CcmA is a protein from Alphaproteobacteria that is involved in determining cell shape. The site addressed here lay toward its C-terminal end, where two β-strands and their connecting loop presented backbone edges, hydrophobic side chains and several charged groups.

The target sequence was: MFKNSESNGADSVNVSVIDDQMRITGTVVSDGDVILAGQLDGQIICNKLTVEDGAILNGSIETGEVVISGTVTGDVVSINAQIEASGHFEGDLKCIGIEVEAGAHVVAKFKKAPAKILKAAAKLETEAD

The starting design, an 87-residue minibinder, was: SGRRRIEIRLAPGLYIYIDVDRDRRRVRIEIESEEEPEPLLRIEEPLGSRSVKIEYEYEDANGEERVLVLGNYSVEGIDELERRLRQ

Predicted starting complex, target first:
């Protein structure tokens, strides 16, 4: 049975789930949101990425927003990044804004966001999906 | 009592705010731009923590790239950070 219970009122943003039984090597591309509960070695490109507690990502992230509650090693390019209390991050963060919660473990270089990210944020497009 | 607040201008329109609360044993650091409604960086750490090390790159008033290193959230670490930023 496919569950459709998590449609946001902004509609049209689909959520893909990589559950804790999955291990992916390669590139994941989505126009919507992704919840990573398993392991990814490679790259993920999506609208919003949530890395759950217990999840592991080794590689790179390109997204509008990322929320890290699990373990990420590599590079993040996003508008905003949030590292929660259970989160562990090591690598480079090229973001406009970063929030680090108490309890997080972070060893990172915060670098200036790429021009395409600054341009996307400045537009602040109202997407009627 | 035991609350210490530091405000330093890093560059035109760019500020760092540091709030040390000894009673709650917390350090909060925010970097804010006058051009943005939300902080560019917000960190909250236990006093004395070394769990978060961030090298923050920014452009100073002369167009020179600078690197601000945040990694020691003890009273002594914050004192040293303040001294470097006011130099």
């Amino acid at each position: 049975m496919f569950k459709n219970s998590e449609s946001n009122g902004a509609d049209s943003v689909n959520v893909s789930v990589i559950d804790d039984q999955m291990r992916i090597t390669g590139t994941v591309v989505s126009d919507g949101d992704v919840i990573l509960a398993g392991q990814l070695d490679g790259q993920i490109i999506c609208n919003k990425l949530t890395v759950e507690d217990g999840a592991i990502l080794n590689g790179s992230i390109e997204t509008g927003e990322v929320v890290i509650s699990g373990t990420v090693t590599g590079d993040v390019v996003s508008i905003n990044a949030q590292i929660e209390a259970s989160g562990h991050f090591e690598g480079d963060l090229k973001c406009i804004g970063i929030e680090v919660e108490a309890g997080a473990h972070v060893v990172a270089k915060f670098k200036k966001a790429p021009a395409k990210i600054l341009k996307a944020a400045a537009k602040l497009e109202t997407e009627a999906d | 009592s035991g609350r210490r607040r530091i405000e330093i201008r890093l560059a035109p329109g760019l500020y760092i705010y540091i709030d040390v609360d000894r009673d709650r044993r917390r350090v909060r650091i925010e970097i804010e731009s006058e051009e943005e409604p939300e902080p560019l960086l917000r960190i909250e750490e236990p006093l004395g923590s070394r769990s978060v090390k961030i090298e923050y790159e920014y452009e100073d008033a002369n167009g020179e790239e600078r690197v601000l290193v945040l990694g020691n959230y003890s009273v002594e670490g914050i004192d040293e950070l303040e001294r470097r930023l006011r130099q």

All complexes described here were modeled, and all binding outcomes were predicted from those models rather than measured.

At the start, binder strand 4 paired with the target backbone between I98 and A102, and binder strand 5 with the target backbone between V106 and F110. A script chose mutations in the binder, and each design was built on and compared with the current lead, initially the starting design.

The first design combined S51R and I54H. Binder S51 had rested against target H105 and shared a backbone hydrogen bond with target V106, which binder I54 also touched. Predicted affinity decreased sharply, and no reliable complex emerged. Crowding at position 51 or added polarity at 54 could have been responsible.

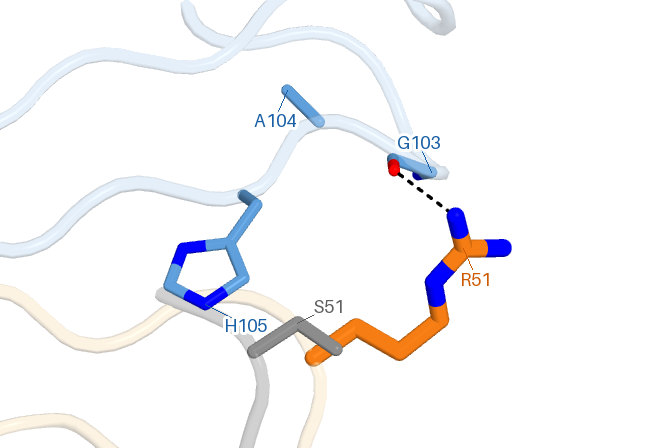
S51R is shown near target G103, A104 and H105, with the old side chain gray, the new one orange and target residues blue. The close-ups each come from a single predicted structure, whose polar contacts are dashed; only those that persist from model to model count as bonds in the text.

P46W and V52A altered a proline that touched target A102 and a valine that lay against target V100 and V106. This design was a far poorer predicted binder, with no dependable placement on the target. Added bulk near the target loop and lost hydrophobic contact were both plausible causes.

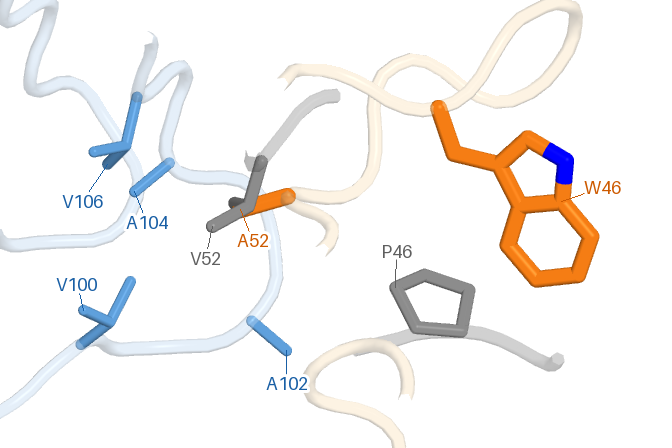
V52A and P46W appear with target V100, A102, A104 and V106.

E44F replaced a strand 4 glutamate whose backbone was hydrogen-bonded to target V100 and A102. The mutation was predicted to be very harmful, and the binding geometry became uncertain. Phenylalanine could in principle make the same backbone bonds, so the contacts did not explain the loss.

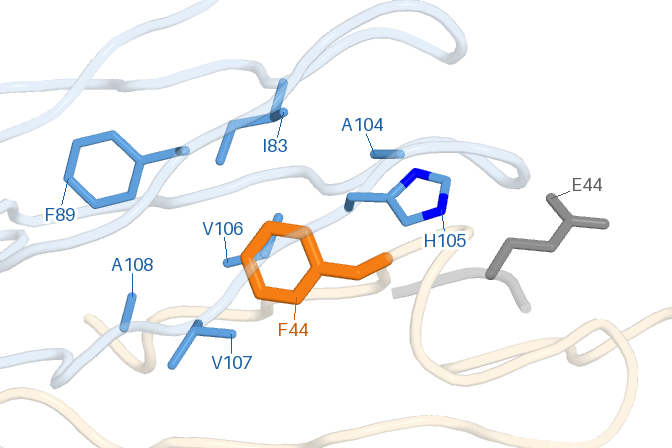
E44F is overlaid on the earlier pose, with target F89 and A104 to A108.

E44I changed the same backbone-paired residue, while I54Y replaced the isoleucine touching target V106. The design was predicted to bind much worse and could not be placed with confidence. Tyrosine may have fitted poorly where a branched aliphatic group had sat, although its effect was not isolated.

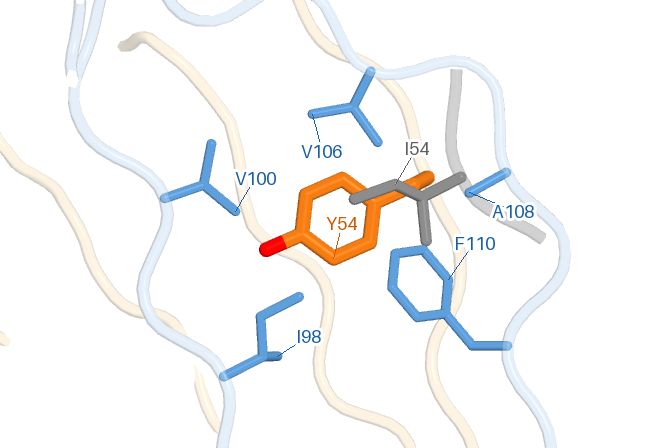
I54Y is shown among target I98, V100, V106, A108 and F110.

L40Y put an aromatic ring on a strand 4 residue that paired with the backbone of target I98. Predicted affinity fell steeply, leaving no well-defined complex. The backbone contact alone offered no explanation, though leucine may have helped to seat this end of the strand.

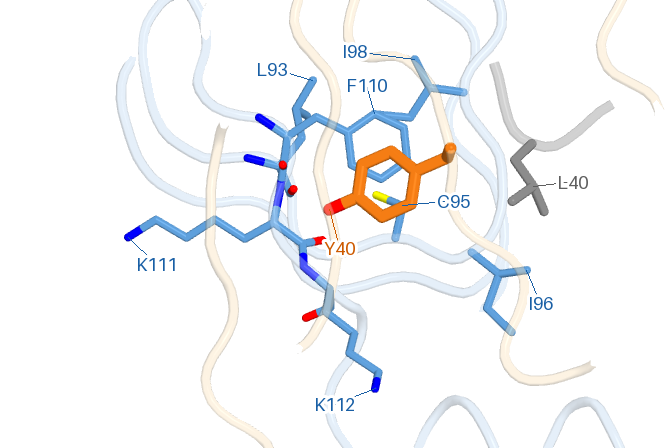
L40Y is overlaid on the earlier pose, near target I96, I98, F110 and K112.

L41Q and E57Q introduced glutamines where the binder had touched target I98 and paired with the backbone of target F110, respectively. The result was expected to be a much weaker binder, and its position was unresolved. A polar amide probably made a poor partner for target I98, but E57Q could also have contributed.

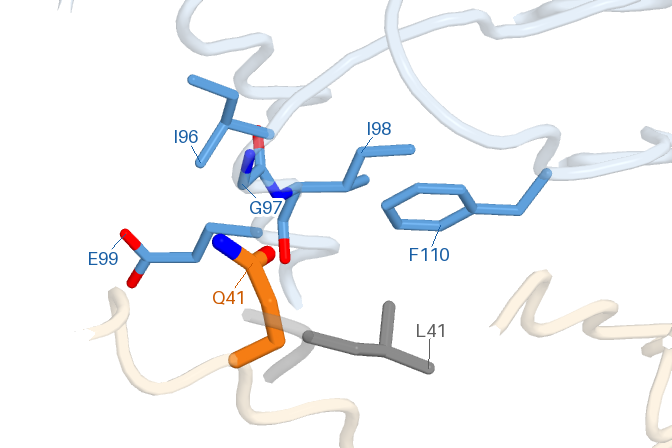
L41Q is superimposed on the earlier pose, with target I96 to E99 and F110.

The next design carried E44K and E57L. Both glutamates had bonded through their backbones, the former to target V100 and A102, the latter to target F110. The pair was predicted to be strongly harmful, and no credible arrangement was found. The old contacts did not reveal which change mattered.

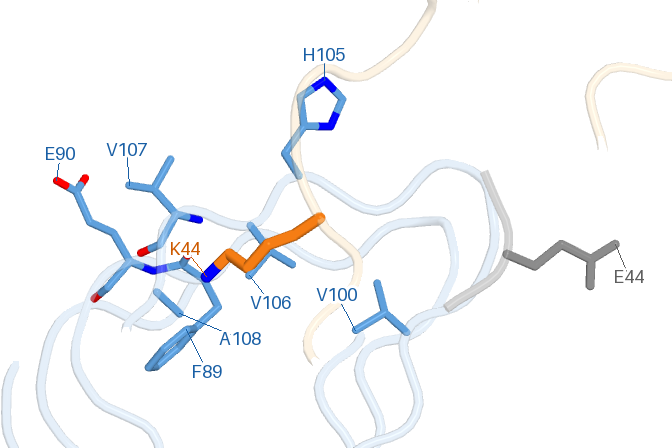
E44K is overlaid on the earlier pose, with target V100 and H105 to A108.

L40E placed a negative charge on the residue paired with the backbone of target I98. This design was predicted to bind far worse and lacked a trustworthy pose. Since tyrosine had fared similarly, the position seemed to favor leucine's aliphatic character or shape.

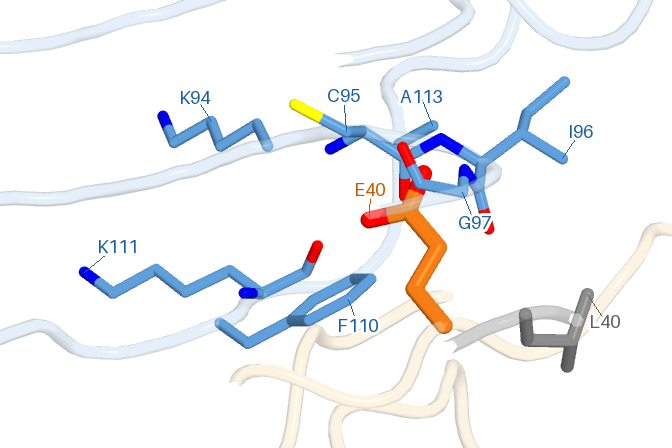
L40E is superimposed on the earlier pose, near target I96, G97, F110 and K111.

I54R exchanged the strand 5 isoleucine against target V106 for a long, charged side chain. Predicted affinity decreased greatly, and the complex was no longer well defined. Arginine, like histidine and tyrosine before it, presumably brought polar atoms and a different shape to a surface suited to compact hydrocarbon.

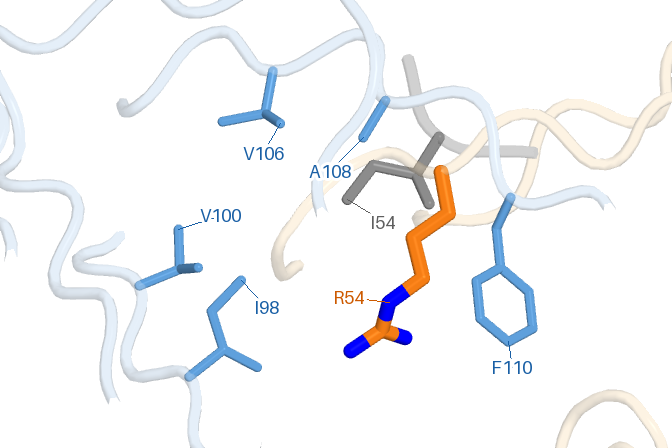
I54R appears with target I98, V100, V106, A108 and F110.

E44I was then made alone, at the residue paired with target V100 and A102. It gave a much poorer predicted binder with no reliable pose, so the earlier loss had not required I54Y. Isoleucine generally suits β-strands, which suggested that glutamate contributed something the contacts did not show.

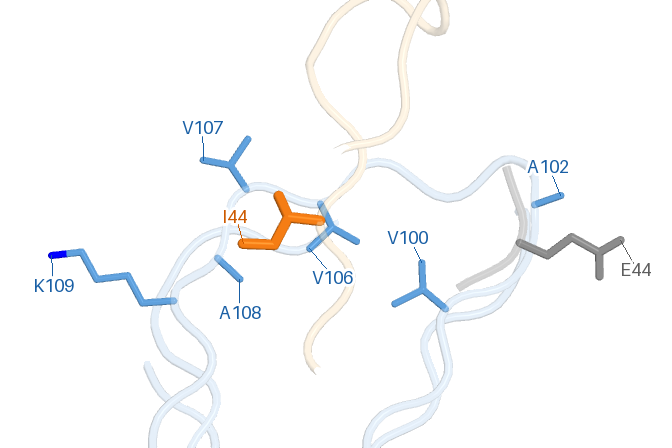
E44I is overlaid on the earlier pose, with target V100, A102 and V106 to K109.

L41F enlarged the leucine touching target I98, and E55S shortened a glutamate that lay against target K109 and paired with the backbone of target A108 and F110. Predicted affinity decreased. Binder F41 reached target F110 as well as I98, and binder S55 kept the glutamate's contacts. An awkward aromatic fit or lost charge attraction to target K109 may have outweighed the added contact.

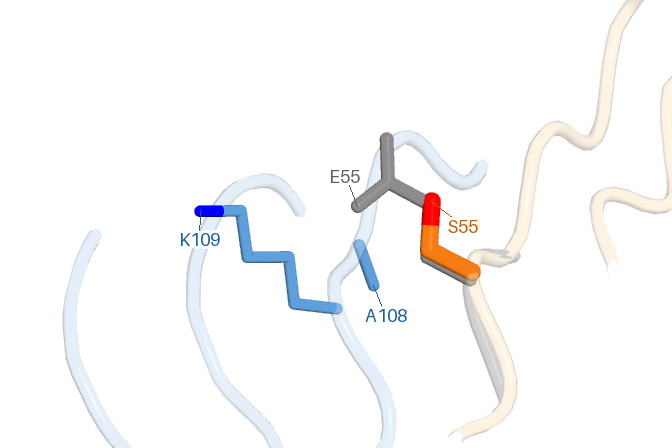
E55S is shown beside target A108 and K109.

L41W placed a still larger ring at the position touching target I98. The design was predicted to bind worse. Tryptophan contacted target I98 and F110, but binder S51 no longer rested against target H105. Extra bulk at one end of the interface may have disturbed the fit at the other.

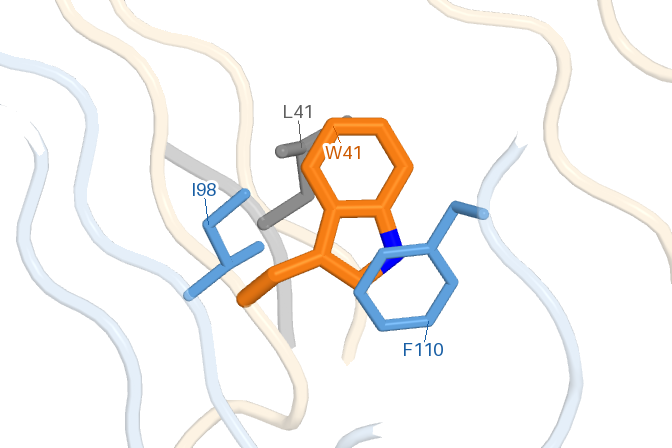
L41W appears with target I98 and F110.

E38G changed a loop residue with no persistent target contact, and K53E reversed the charge of a residue paired with the backbone of target V106 and A108. Together they were predicted to be harmless but brought no clear gain, so the starting design remained the current lead. Binder E53 kept the backbone bonds and also touched target V107. The pairing apparently tolerated either charge.

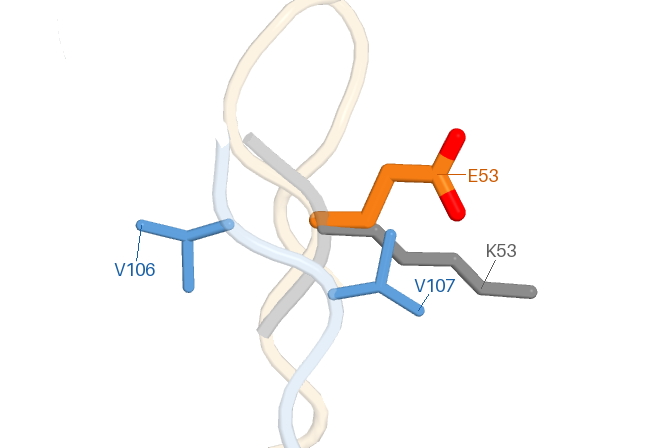
K53E is shown beside target V106 and V107.

V52W greatly enlarged the valine seated against target V100 and V106. The mutant was expected to be a far weaker binder, and modeling did not settle on a complex. Together with the earlier design containing V52A, this suggested a space matched to valine's size.

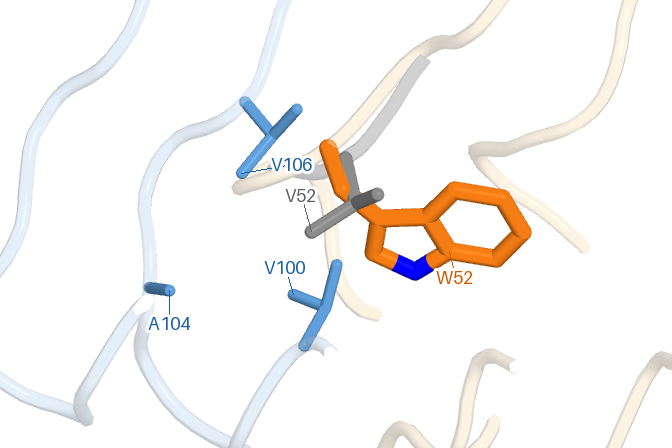
V52W is shown among target V100, A104 and V106.

E45L replaced a glutamate that only grazed the target from V100 to A104, and I54H again replaced the isoleucine against target V106. The design was a poorer predicted binder. In a shifted pose, binder L45 touched target V100, while binder H54 lay against target F110 and hydrogen-bonded to its backbone. Binder R26 gained a salt bridge to target E99 and a hydrogen bond to the backbone of target V100. However, binder L40 and L41 lost their hold on target I98, binder R42 stopped packing against target E99, and binder E38 approached the like-charged target E125. The new contacts apparently did not repay the disruption along strand 4.

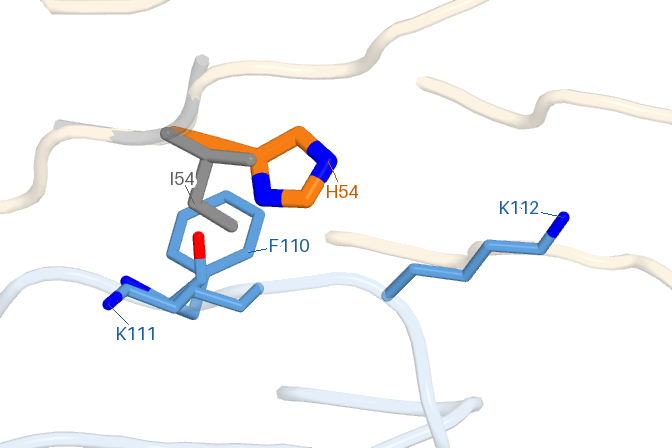
I54H appears with target F110, K111 and K112, with the old binder overlaid on the new pose.

I43K and E57Q altered an isoleucine touching target V100 and the glutamate paired with target F110. Predicted affinity dropped sharply, with no dependable binding geometry. A charge against target V100 was a likely cost, although E57Q had not been tested alone.

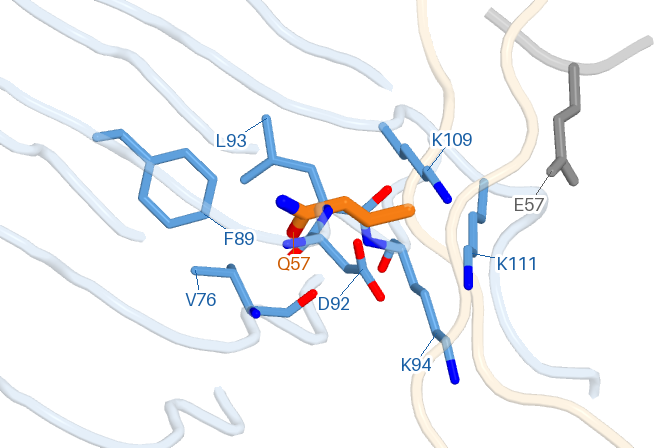
E57Q is overlaid on the earlier pose, with target D92 to K94, K109 and K111.

E57Y put an aromatic side chain on the residue whose backbone bonded to target F110. The design was a better predicted binder and became the current lead. Tyrosine preserved that bond and lay against target K109 and K111, while binder E65 gained a salt bridge to target K111. The ring probably offered a broad surface to the hydrocarbon stems of the lysines, leaving their charged tips available.

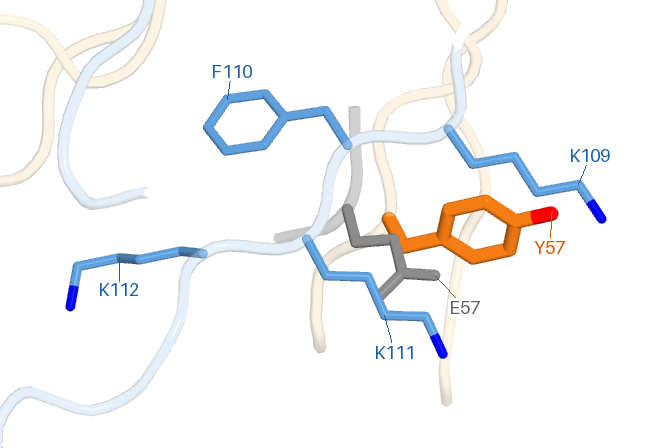
E57Y is shown with target K109, F110, K111 and K112.

With E57Y retained, Y56F removed the hydroxyl from a ring touching target F110, and G71E changed a loop residue without lasting target contact. Predicted affinity increased, and this design became the current lead. Binder F56 still touched target F110, and binder E71 made no steady contact. A less polar ring may have suited its hydrophobic partner, or the added negative charge may have helped indirectly; the two effects were not separated.

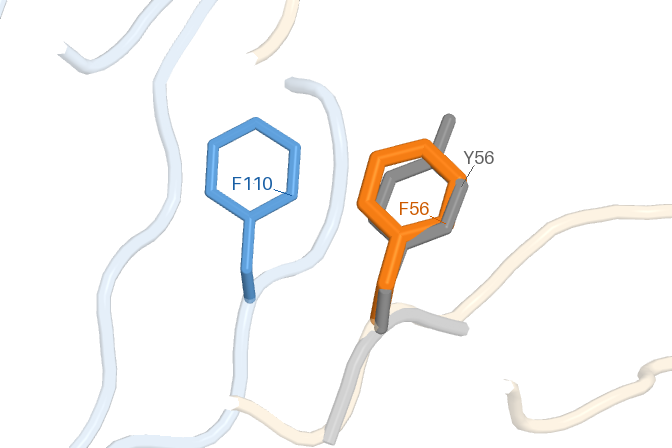
Y56F is shown beside target F110.

E55R and E71R reversed two charges. Binder E55 had touched target K109 and paired with the backbone of target A108 and F110, whereas binder E71 had no regular partner on the target. The design was predicted to bind far worse and had no reliable pose. Repulsion from the target's lysines was a plausible cause, though neither mutation was isolated.

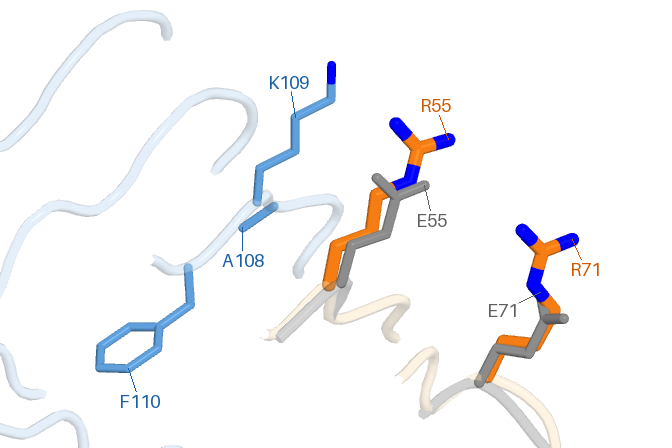
E55R and E71R are overlaid on the earlier pose, with target A108, K109 and F110.

The best design overall carried Y56F, E57Y and G71E. It was a far better predicted binder than the starting design, and its interface was modeled with confidence.

Its sequence was: SGRRRIEIRLAPGLYIYIDVDRDRRRVRIEIESEEEPEPLLRIEEPLGSRSVKIEFYYEDANGEERVLVLENYSVEGIDELERRLRQ

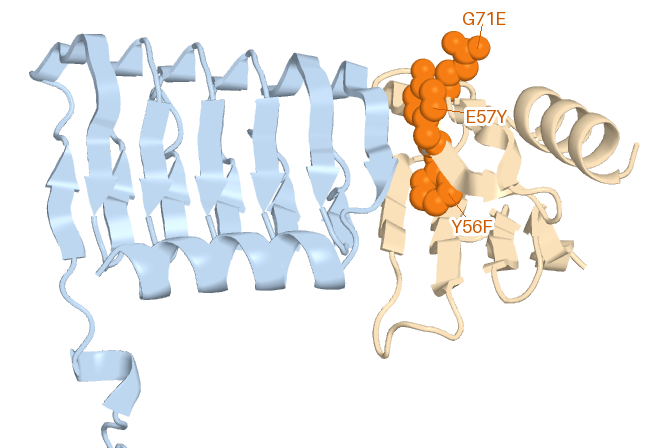
The whole final complex shows the target in pale blue, the binder in pale orange and the side chains changed from the start as orange spheres.

The predictions favored a binder that paired along both target strands, through the backbones of binder L40, R42 and E44 on one side and S51, K53, E55 and Y57 on the other. They favored moderately sized aliphatic side chains at binder L41, I43, V52 and I54, against target I98, V100 and V106, with aromatic rings at binder position 56 against target F110 and at 57 against target K109 and K111. Complementary charges completed the modeled interface, with binder R42, E65 and E36 bridging to target E99, K111 and K112, respectively.

The predictions disfavored bulky rings or polar groups in the aliphatic patch, even where these added contacts, as well as the paired switch to arginine at binder positions 55 and 71. They also favored keeping leucine at binder position 40 and glutamate at 44, where every replacement tried was predicted to be very harmful although the starting contacts ran through the backbone.